The target is a DUF2849 domain-containing protein.

Target sequence: MVEKVLTANRLADGISVWLDASGNWVESLQDAFVARHAEAVAALEATGKRSFDENKVVDVNVIDVEEVDGTLRPLRMRERIRAEGPSIPYAPGYSGLAGPKNVAA

Starting binder sequence: MRQIIKSLKEQGVNDEELLSIFEEAIDLVDAEEKDVSKMYEIVKKLKDYLKRKNLSIKEIATYMRYMEILILAFFDDDDEEELLSLYAYLYYGN

Folding the sequences together gives this model.
Amino acid sequence: MVEKVLTANRLADGISVWLDASGNWVESLQDAFVARHAEAVAALEATGKRSFDENKVVDVNVIDVEEVDGTLRPLRMRERIRAEGPSIPYAPGYSGLAGPKNVAA
Amino acid sequence: MRQIIKSLKEQGVNDEELLSIFEEAIDLVDAEEKDVSKMYEIVKKLKDYLKRKNLSIKEIATYMRYMEILILAFFDDDDEEELLSLYAYLYYGN
Repeated sequence: MVEKVLTANRLADGISVWLDASGNWVESLQDAFVARHAEAVAALEATGKRSFDENKVVDVNVIDVEEVDGTLRPLRMRERIRAEGPSIPYAPGYSGLAGPKNVAA
Repeated sequence: MRQIIKSLKEQGVNDEELLSIFEEAIDLVDAEEKDVSKMYEIVKKLKDYLKRKNLSIKEIATYMRYMEILILAFFDDDDEEELLSLYAYLYYGN
């Protein structure tokens, strides 16, 4: 089974979040709960639906991740953008810059 | 994605210019035809709005994150170059 995590954006401020093992939305992919079997994935889906219905989050997705040198890395480029922001060198010339998404509330 | 509009209103946003920018972007995300040029125009409207208004850093960051959500929803992974270009335009373009 491909390793899976639950992600969304917090509705109140748009910050990208991942669901941890305690059922809390956290701001680091590295703290996410990793589902490795169908029952765990179903639990992520149910929690995602509940959070969406309660207007806590938007754009809820179960995504595929892999472990690279002890670090979780999303398989899809769009999810890597969400996790790492503008600091990822997606195009030639990009610098490792903390963008507006890292601005404290 | 309409929850973004609801959230803006709950934050006390009553400025029809800002609300219209996000409504236009949401409409493009929901549309059957992908109009990339129009999405650029909408992102430009947001960037111009943010430059003109005396907003807090927190407000600016929130509105930019909302637009990022819509940009990511607008593109598929198959549109990688277009996604990266518009994403870069939002955060680093003039």

All structures and mutation effects described here are computed predictions, not experimental measurements.

Is the binder mutant Q3->Y/K58->I/A61->M predicted to enhance binding to the target?

Prediction: No, it reduces binding, and the starting design remains the running best. In helix 1, binder Q3 rests against target L11, F52 and V58, whereas Y3 keeps only the last two. In helix 4, M61 reaches target Y94, and position 58 has no lasting contact either way. The binder shifts, parting its M1 from target D59 and its Y92 from target Y94. These losses may outweigh the gain, but no single mutation can be blamed.

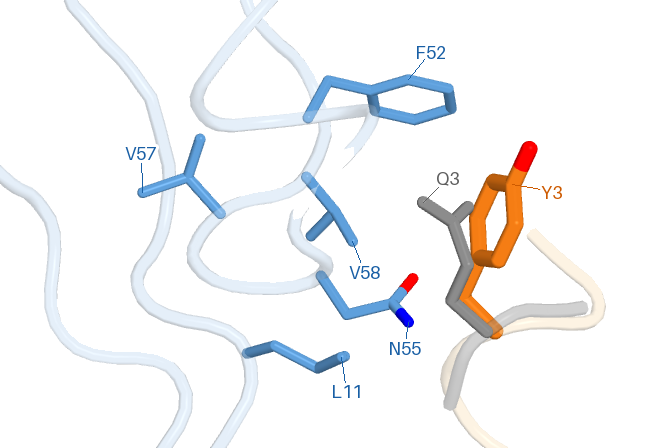
Binder Q3->Y is shown near target L11, F52 and V58, with the old side chain gray, the new one orange and target residues blue. Here and below, any dashes link polar atoms that lie close in one sampled model; only those that persist from model to model count as bonds in the text.

Would Y91->L tighten or loosen the binder's modelled grip?

Prediction: Neither, likely. Binder Y91, in helix 5, only grazes target P100, while leucine settles against target P86, S87 and I88. As the binder moves, its M64 and E68 also engage that loop, but its L83 leaves target I81 and its Y92 leaves target Y94. Gains and losses appear to cancel, and the mutation is not kept.

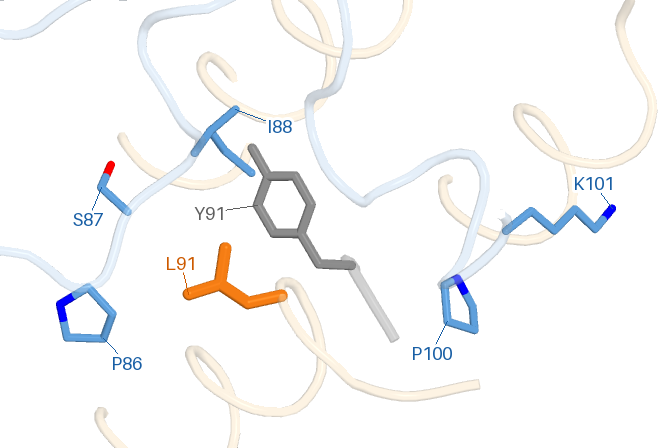
Binder Y91->L is shown with target P86, S87, I88 and P100.

How does L84->V rate as a change to predicted binding?

Prediction: Neutral, most likely. Binder L84, in helix 5, skims target M77, I81 and Y90. The shorter valine sits against M77 in an adjusted pose. Either hydrophobic residue seems adequate here, and the running best keeps leucine.

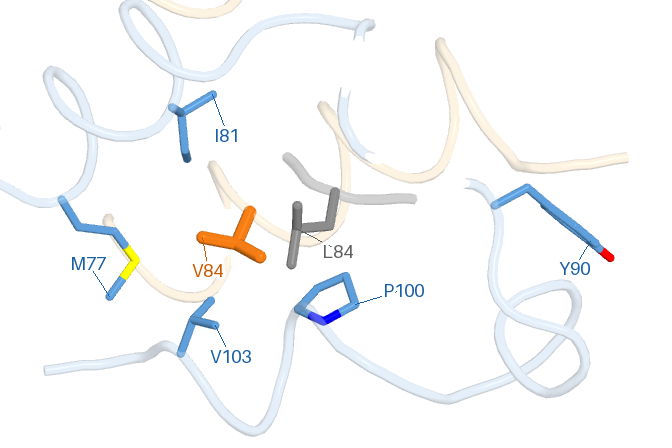
Binder L84->V is shown with target M77, I81 and Y90.

True or false: the Y66->M mutant and the running best are expected to bind about equally?

Prediction: False; the mutant binds worse and is dropped. Binder Y66, in helix 4, hydrogen-bonds to the backbone of target L11 and A12 and lies against G14. Methionine has neither the hydroxyl nor the flat ring and only brushes L11 and A12, which probably explains the decline.

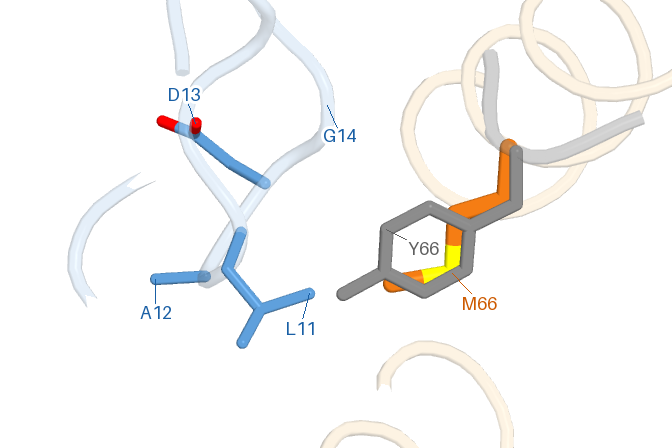
Binder Y66->M is shown with target L11, A12, D13 and G14.

Does S7->Y/I57->D/A88->M favour or disfavour computed binding?

Prediction: It favours binding, and this mutant becomes the running best. In helix 1, binder S7 touches target L11 and hydrogen-bonds to its backbone. Tyrosine gives up that bond but covers both L11 and A12. Binder position 57 makes no stable contact, and M88 just reaches target P86. Elsewhere, binder I69 meets target D59, while binder Y66 loses its bond to target A12. Burying more nonpolar surface under Y7 may help, but the three mutations are not tested separately.

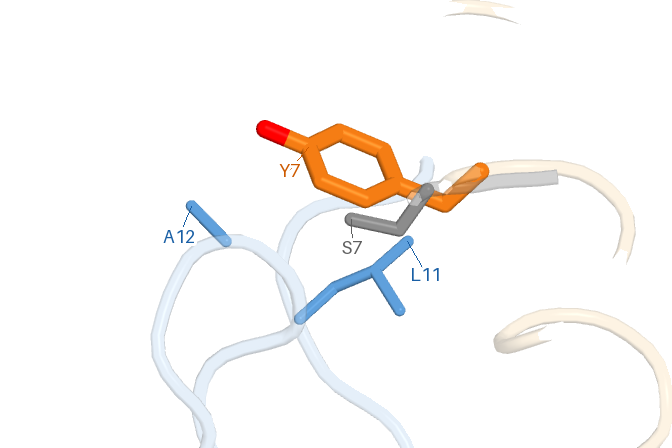
Binder S7->Y is shown with target L11 and A12.

Does A73->W enhance predicted binding?

Prediction: No, it reduces binding, so alanine stays. Binder A73, in helix 4, scarcely reaches target R78. Tryptophan presses against target D59, N61 and R78 and hydrogen-bonds to D59. Although other contacts also form, binder E68 loses its salt bridge to target K101, and binder L83 leaves target R78. Accommodating the large ring may cost more than its contacts return.

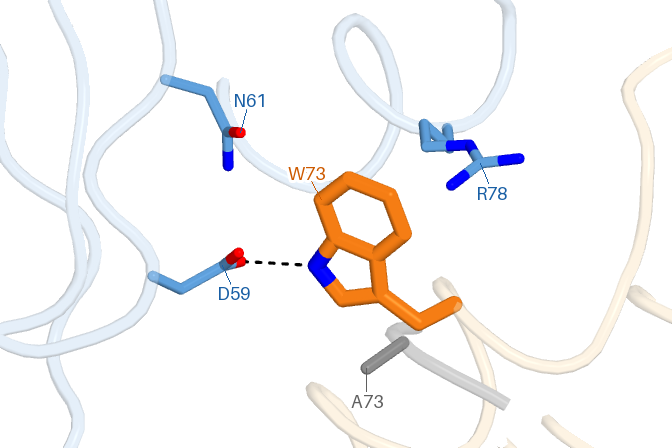
Binder A73->W is shown with target D59, N61 and R78.

Would A61->G tighten or loosen the modelled hold on the target?

Prediction: Neither, likely, and the running best stands. Binder A61, in helix 4, has only a glancing contact with target P100, so glycine seems to remove little of value. Binder L83 picks up target M77, and the bridge from binder E68 to target K101 disappears, suggesting that losing this bridge need not be costly.

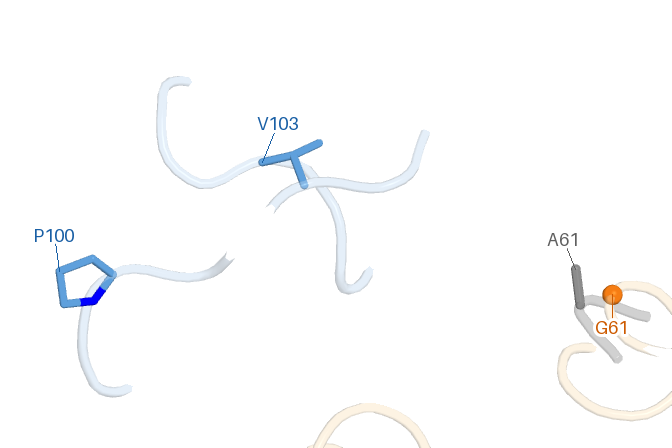
Binder A61->G is shown with target P100 and V103.

How does E68->W rate for computed binding?

Prediction: Harmful, most likely, and it is not kept. This helix 4 mutation trades the salt bridge with target K101 for nonpolar contacts with target I81 and P100. The binder repositions, and its Y87 comes away from I81. Since the previous mutant tolerates losing the bridge, disturbance from the bulky ring is the more plausible cause.

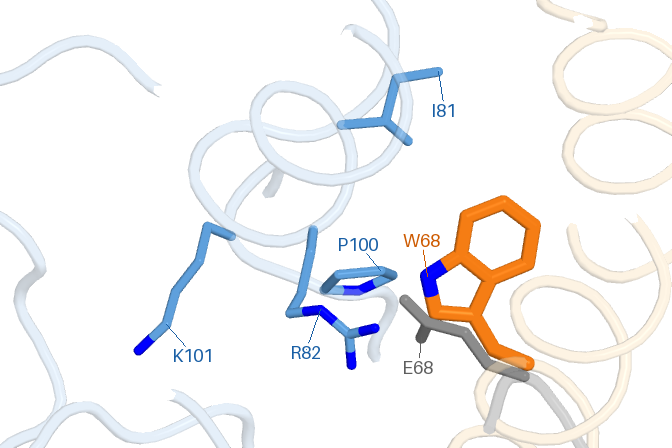
Binder E68->W is shown with target I81, P100 and K101.

True or false: A73->K leaves predicted binding about equal to that of the running best?

Prediction: False; the mutant binds better and becomes the running best. Where alanine only grazes target R78, lysine lies along target D59 and forms a salt bridge with it. Binder M1 moves from target D59 to V58, and binder L83 leaves target R78. Tryptophan also reaches D59, so the benefit probably comes from meeting this acid with a slim, positively charged side chain.

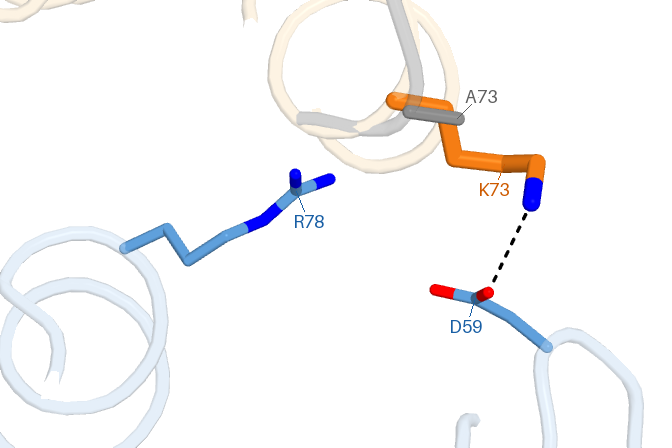
Binder A73->K is shown with target D59 and R78.

Does L72->F favour or disfavour modelled binding?

Prediction: It favours binding and is carried forward. Binder L72, in helix 4, contacts target R82 and hydrogen-bonds through its backbone to target R78. Phenylalanine keeps both interactions and also nestles against R78 and I81. Its ring plausibly suits a surface made of isoleucine and the hydrocarbon stems of arginines. The pose also adjusts: among other changes, binder L83 regains target R78 and binder Y92 meets target P86, while binder D77 loses a salt bridge to target R76.

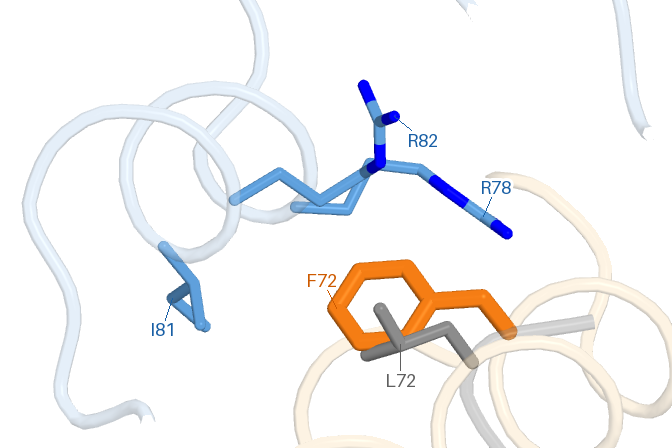
Binder L72->F is shown with target R78, I81 and R82.

Is D77->Q expected to enhance binding?

Prediction: No, binding is essentially unaltered, and aspartate stays. In a binder loop, D77 forms a salt bridge with target R78 and a backbone hydrogen bond to target R76. Glutamine, in a shifted pose, only skims the two arginines. The contacts do not explain why so little changes.

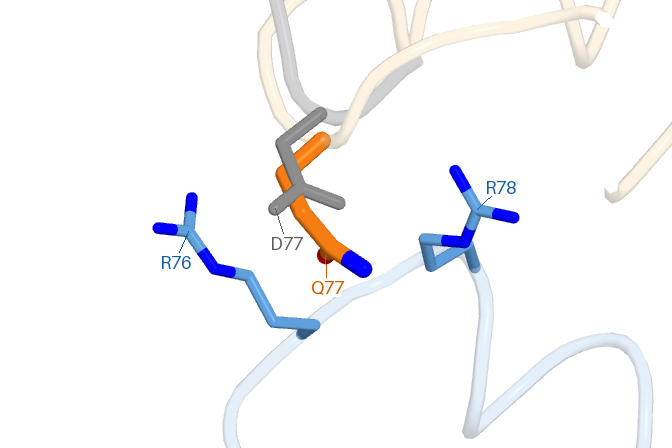
Binder D77->Q is shown with target R76 and R78.

Would R65->L/Y66->G/Y91->K tighten or loosen the computed grip?

Prediction: Loosen it greatly, so the mutant is discarded. In the running best, R65 and Y66 hydrogen-bond to the backbone of target D13 and L11 respectively and together cover G14 and I15. Binder Y91 lightly touches target P86, S87 and I88. The mutant cannot be placed reliably on the target, leaving its contacts unknown. Removing two neighbouring anchors and putting glycine in a helix are likely causes, though each mutation's share is unresolved.

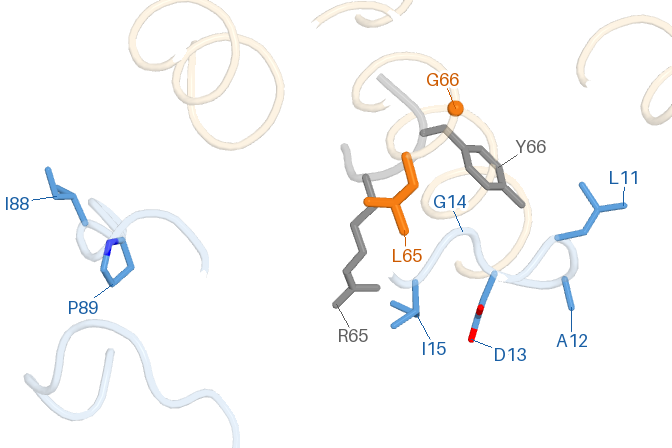
Binder R65->L and Y66->G are shown with target L11 through I15.

How does L50->V/L83->P/L90->K rate for predicted binding?

Prediction: Very harmful, most likely, and none of it is kept. In helix 5, position 83 exchanges target R78 for M77, and K90 gains a contact with target I88. Position 50, in helix 3, stays out of the interface. The shifted binder finds some new contacts, but its F75, D76 and D77 all lose their bonds to target R78. Proline may distort helix 5 and dislodge the preceding loop, although the other mutations could contribute.

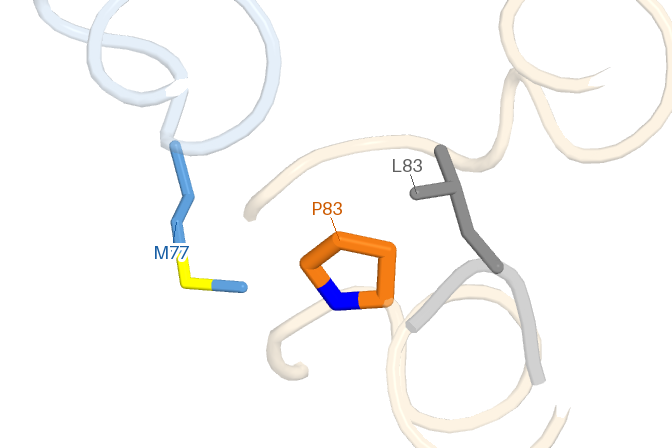
Binder L83->P is shown with target M77, with the old binder overlaid on the new pose.

True or false: the T62->N mutant is predicted to bind about as well as the running best?

Prediction: True, about equally, so threonine remains. Both residues lean on target D13 from helix 4, and a change in pose brings binder M88 against target P86. Either small polar side chain appears to serve.

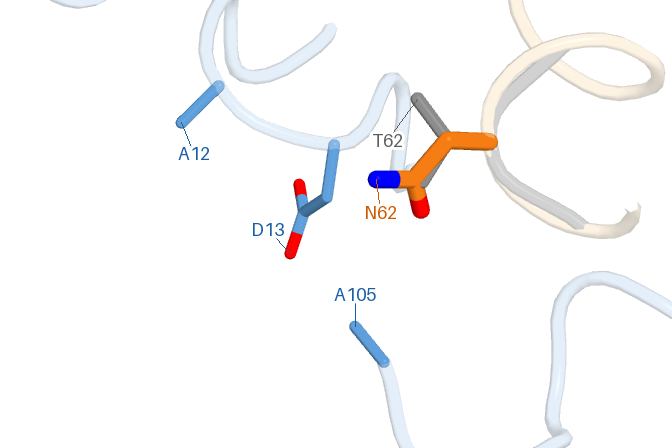
Binder T62->N is shown with target A12 and D13, with the old binder overlaid on the new pose.

Does D57->E/F72->L/Y92->F favour or disfavour modelled binding?

Prediction: It disfavours binding, and the running best is unchanged. Binder position 57 still has no stable contact. Leucine at 72 retains the backbone bond to target R78 and the contact with R82, but loses the ring's fit against R78 and I81. In the altered pose, binder F92 touches target P100 as well as P86, and binder D77 bridges to target R76. Undoing L72->F is the likeliest cause, since that mutation helps on its own.

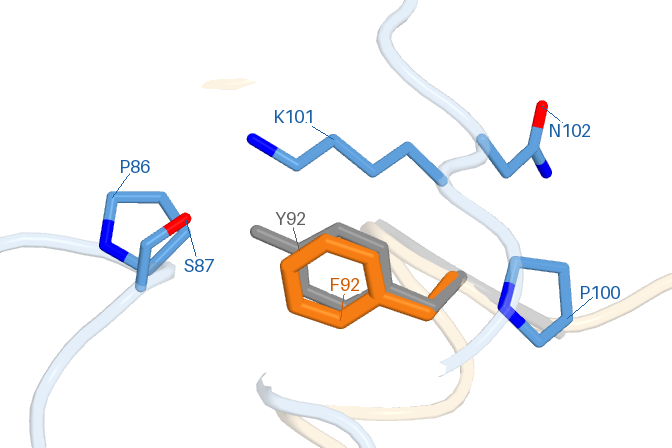
Binder Y92->F is shown with target P86 and P100, with the old binder overlaid on the new pose.

Does Y66->Q enhance computed binding?

Prediction: No, it reduces binding, and tyrosine stays. Binder Y66 bonds to the backbone of target L11 and rests on G14, whereas glutamine merely brushes L11 and A12. The binder also moves, separating its Y92 from target P86. As methionine falls short too, the site seems to prefer tyrosine's combination of rigid ring and hydroxyl.

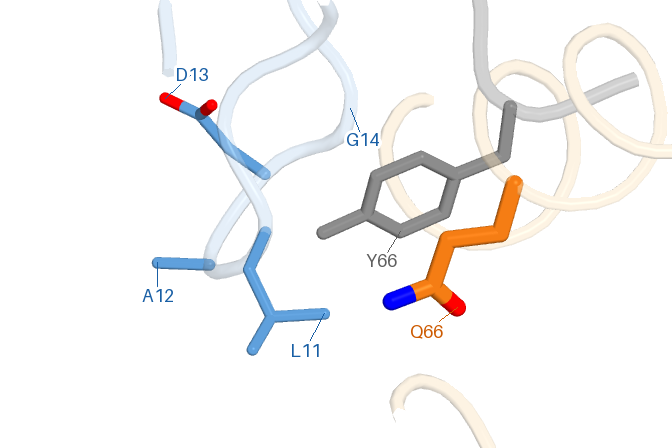
Binder Y66->Q is shown with target L11, A12, D13 and G14.

Would L50->F tighten or loosen the predicted grip?

Prediction: Neither, likely, and it is not adopted. Neither side chain engages the target steadily from helix 3, which fits the neutral result, although the pose changes and binder Y92 leaves target P86.

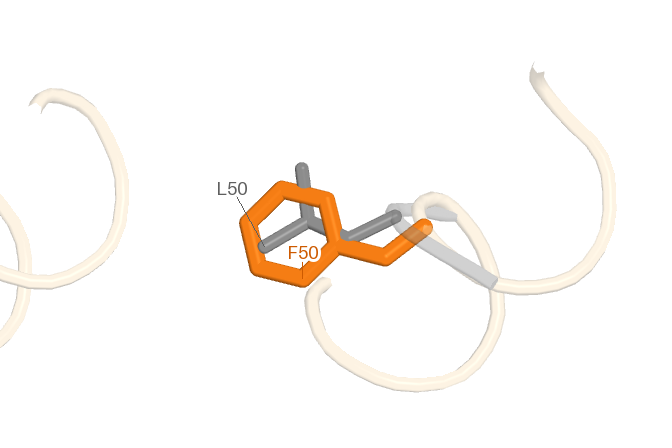
Binder L50->F is shown with the old binder overlaid on the new pose and no target residue near enough to draw.

The best design overall carries S7->Y/I57->D/L72->F/A73->K/A88->M. It is predicted to bind far better than the starting design, and its interface is modelled with confidence.

Final binder sequence: MRQIIKYLKEQGVNDEELLSIFEEAIDLVDAEEKDVSKMYEIVKKLKDYLKRKNLSDKEIATYMRYMEILIFKFFDDDDEEELLSLYMYLYYGN

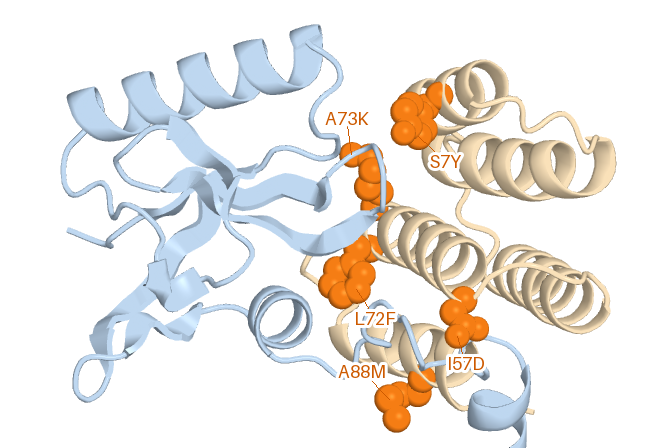
The final complex is shown with the target pale blue, the binder pale orange and side chains that differ from the start as orange spheres.

Against this target, the predictions favour a binder anchored through helix 4. Tyrosine at 66, beside arginine at 65, hydrogen-bonds to the backbone of the target's L11 to I15 stretch. Phenylalanine at 72 covers target R78, I81 and R82, and lysine at 73 pairs with target D59. Supporting contacts come from binder Y7 over target L11 and A12, though its own benefit is not isolated, from binder Y87 at target I81 and P86, and from the backbone of binder residues 75 to 77 at target R76 and R78.

Binder positions 50, 61, 62, 77, 84 and 91 tolerate the single mutations tried, without predicted gain. The predictions argue against replacing Y66, placing tryptophan at 68 or 73 and, less certainly, putting proline in helix 5. They favour side chains that match the local charge and shape over those that simply add contacts.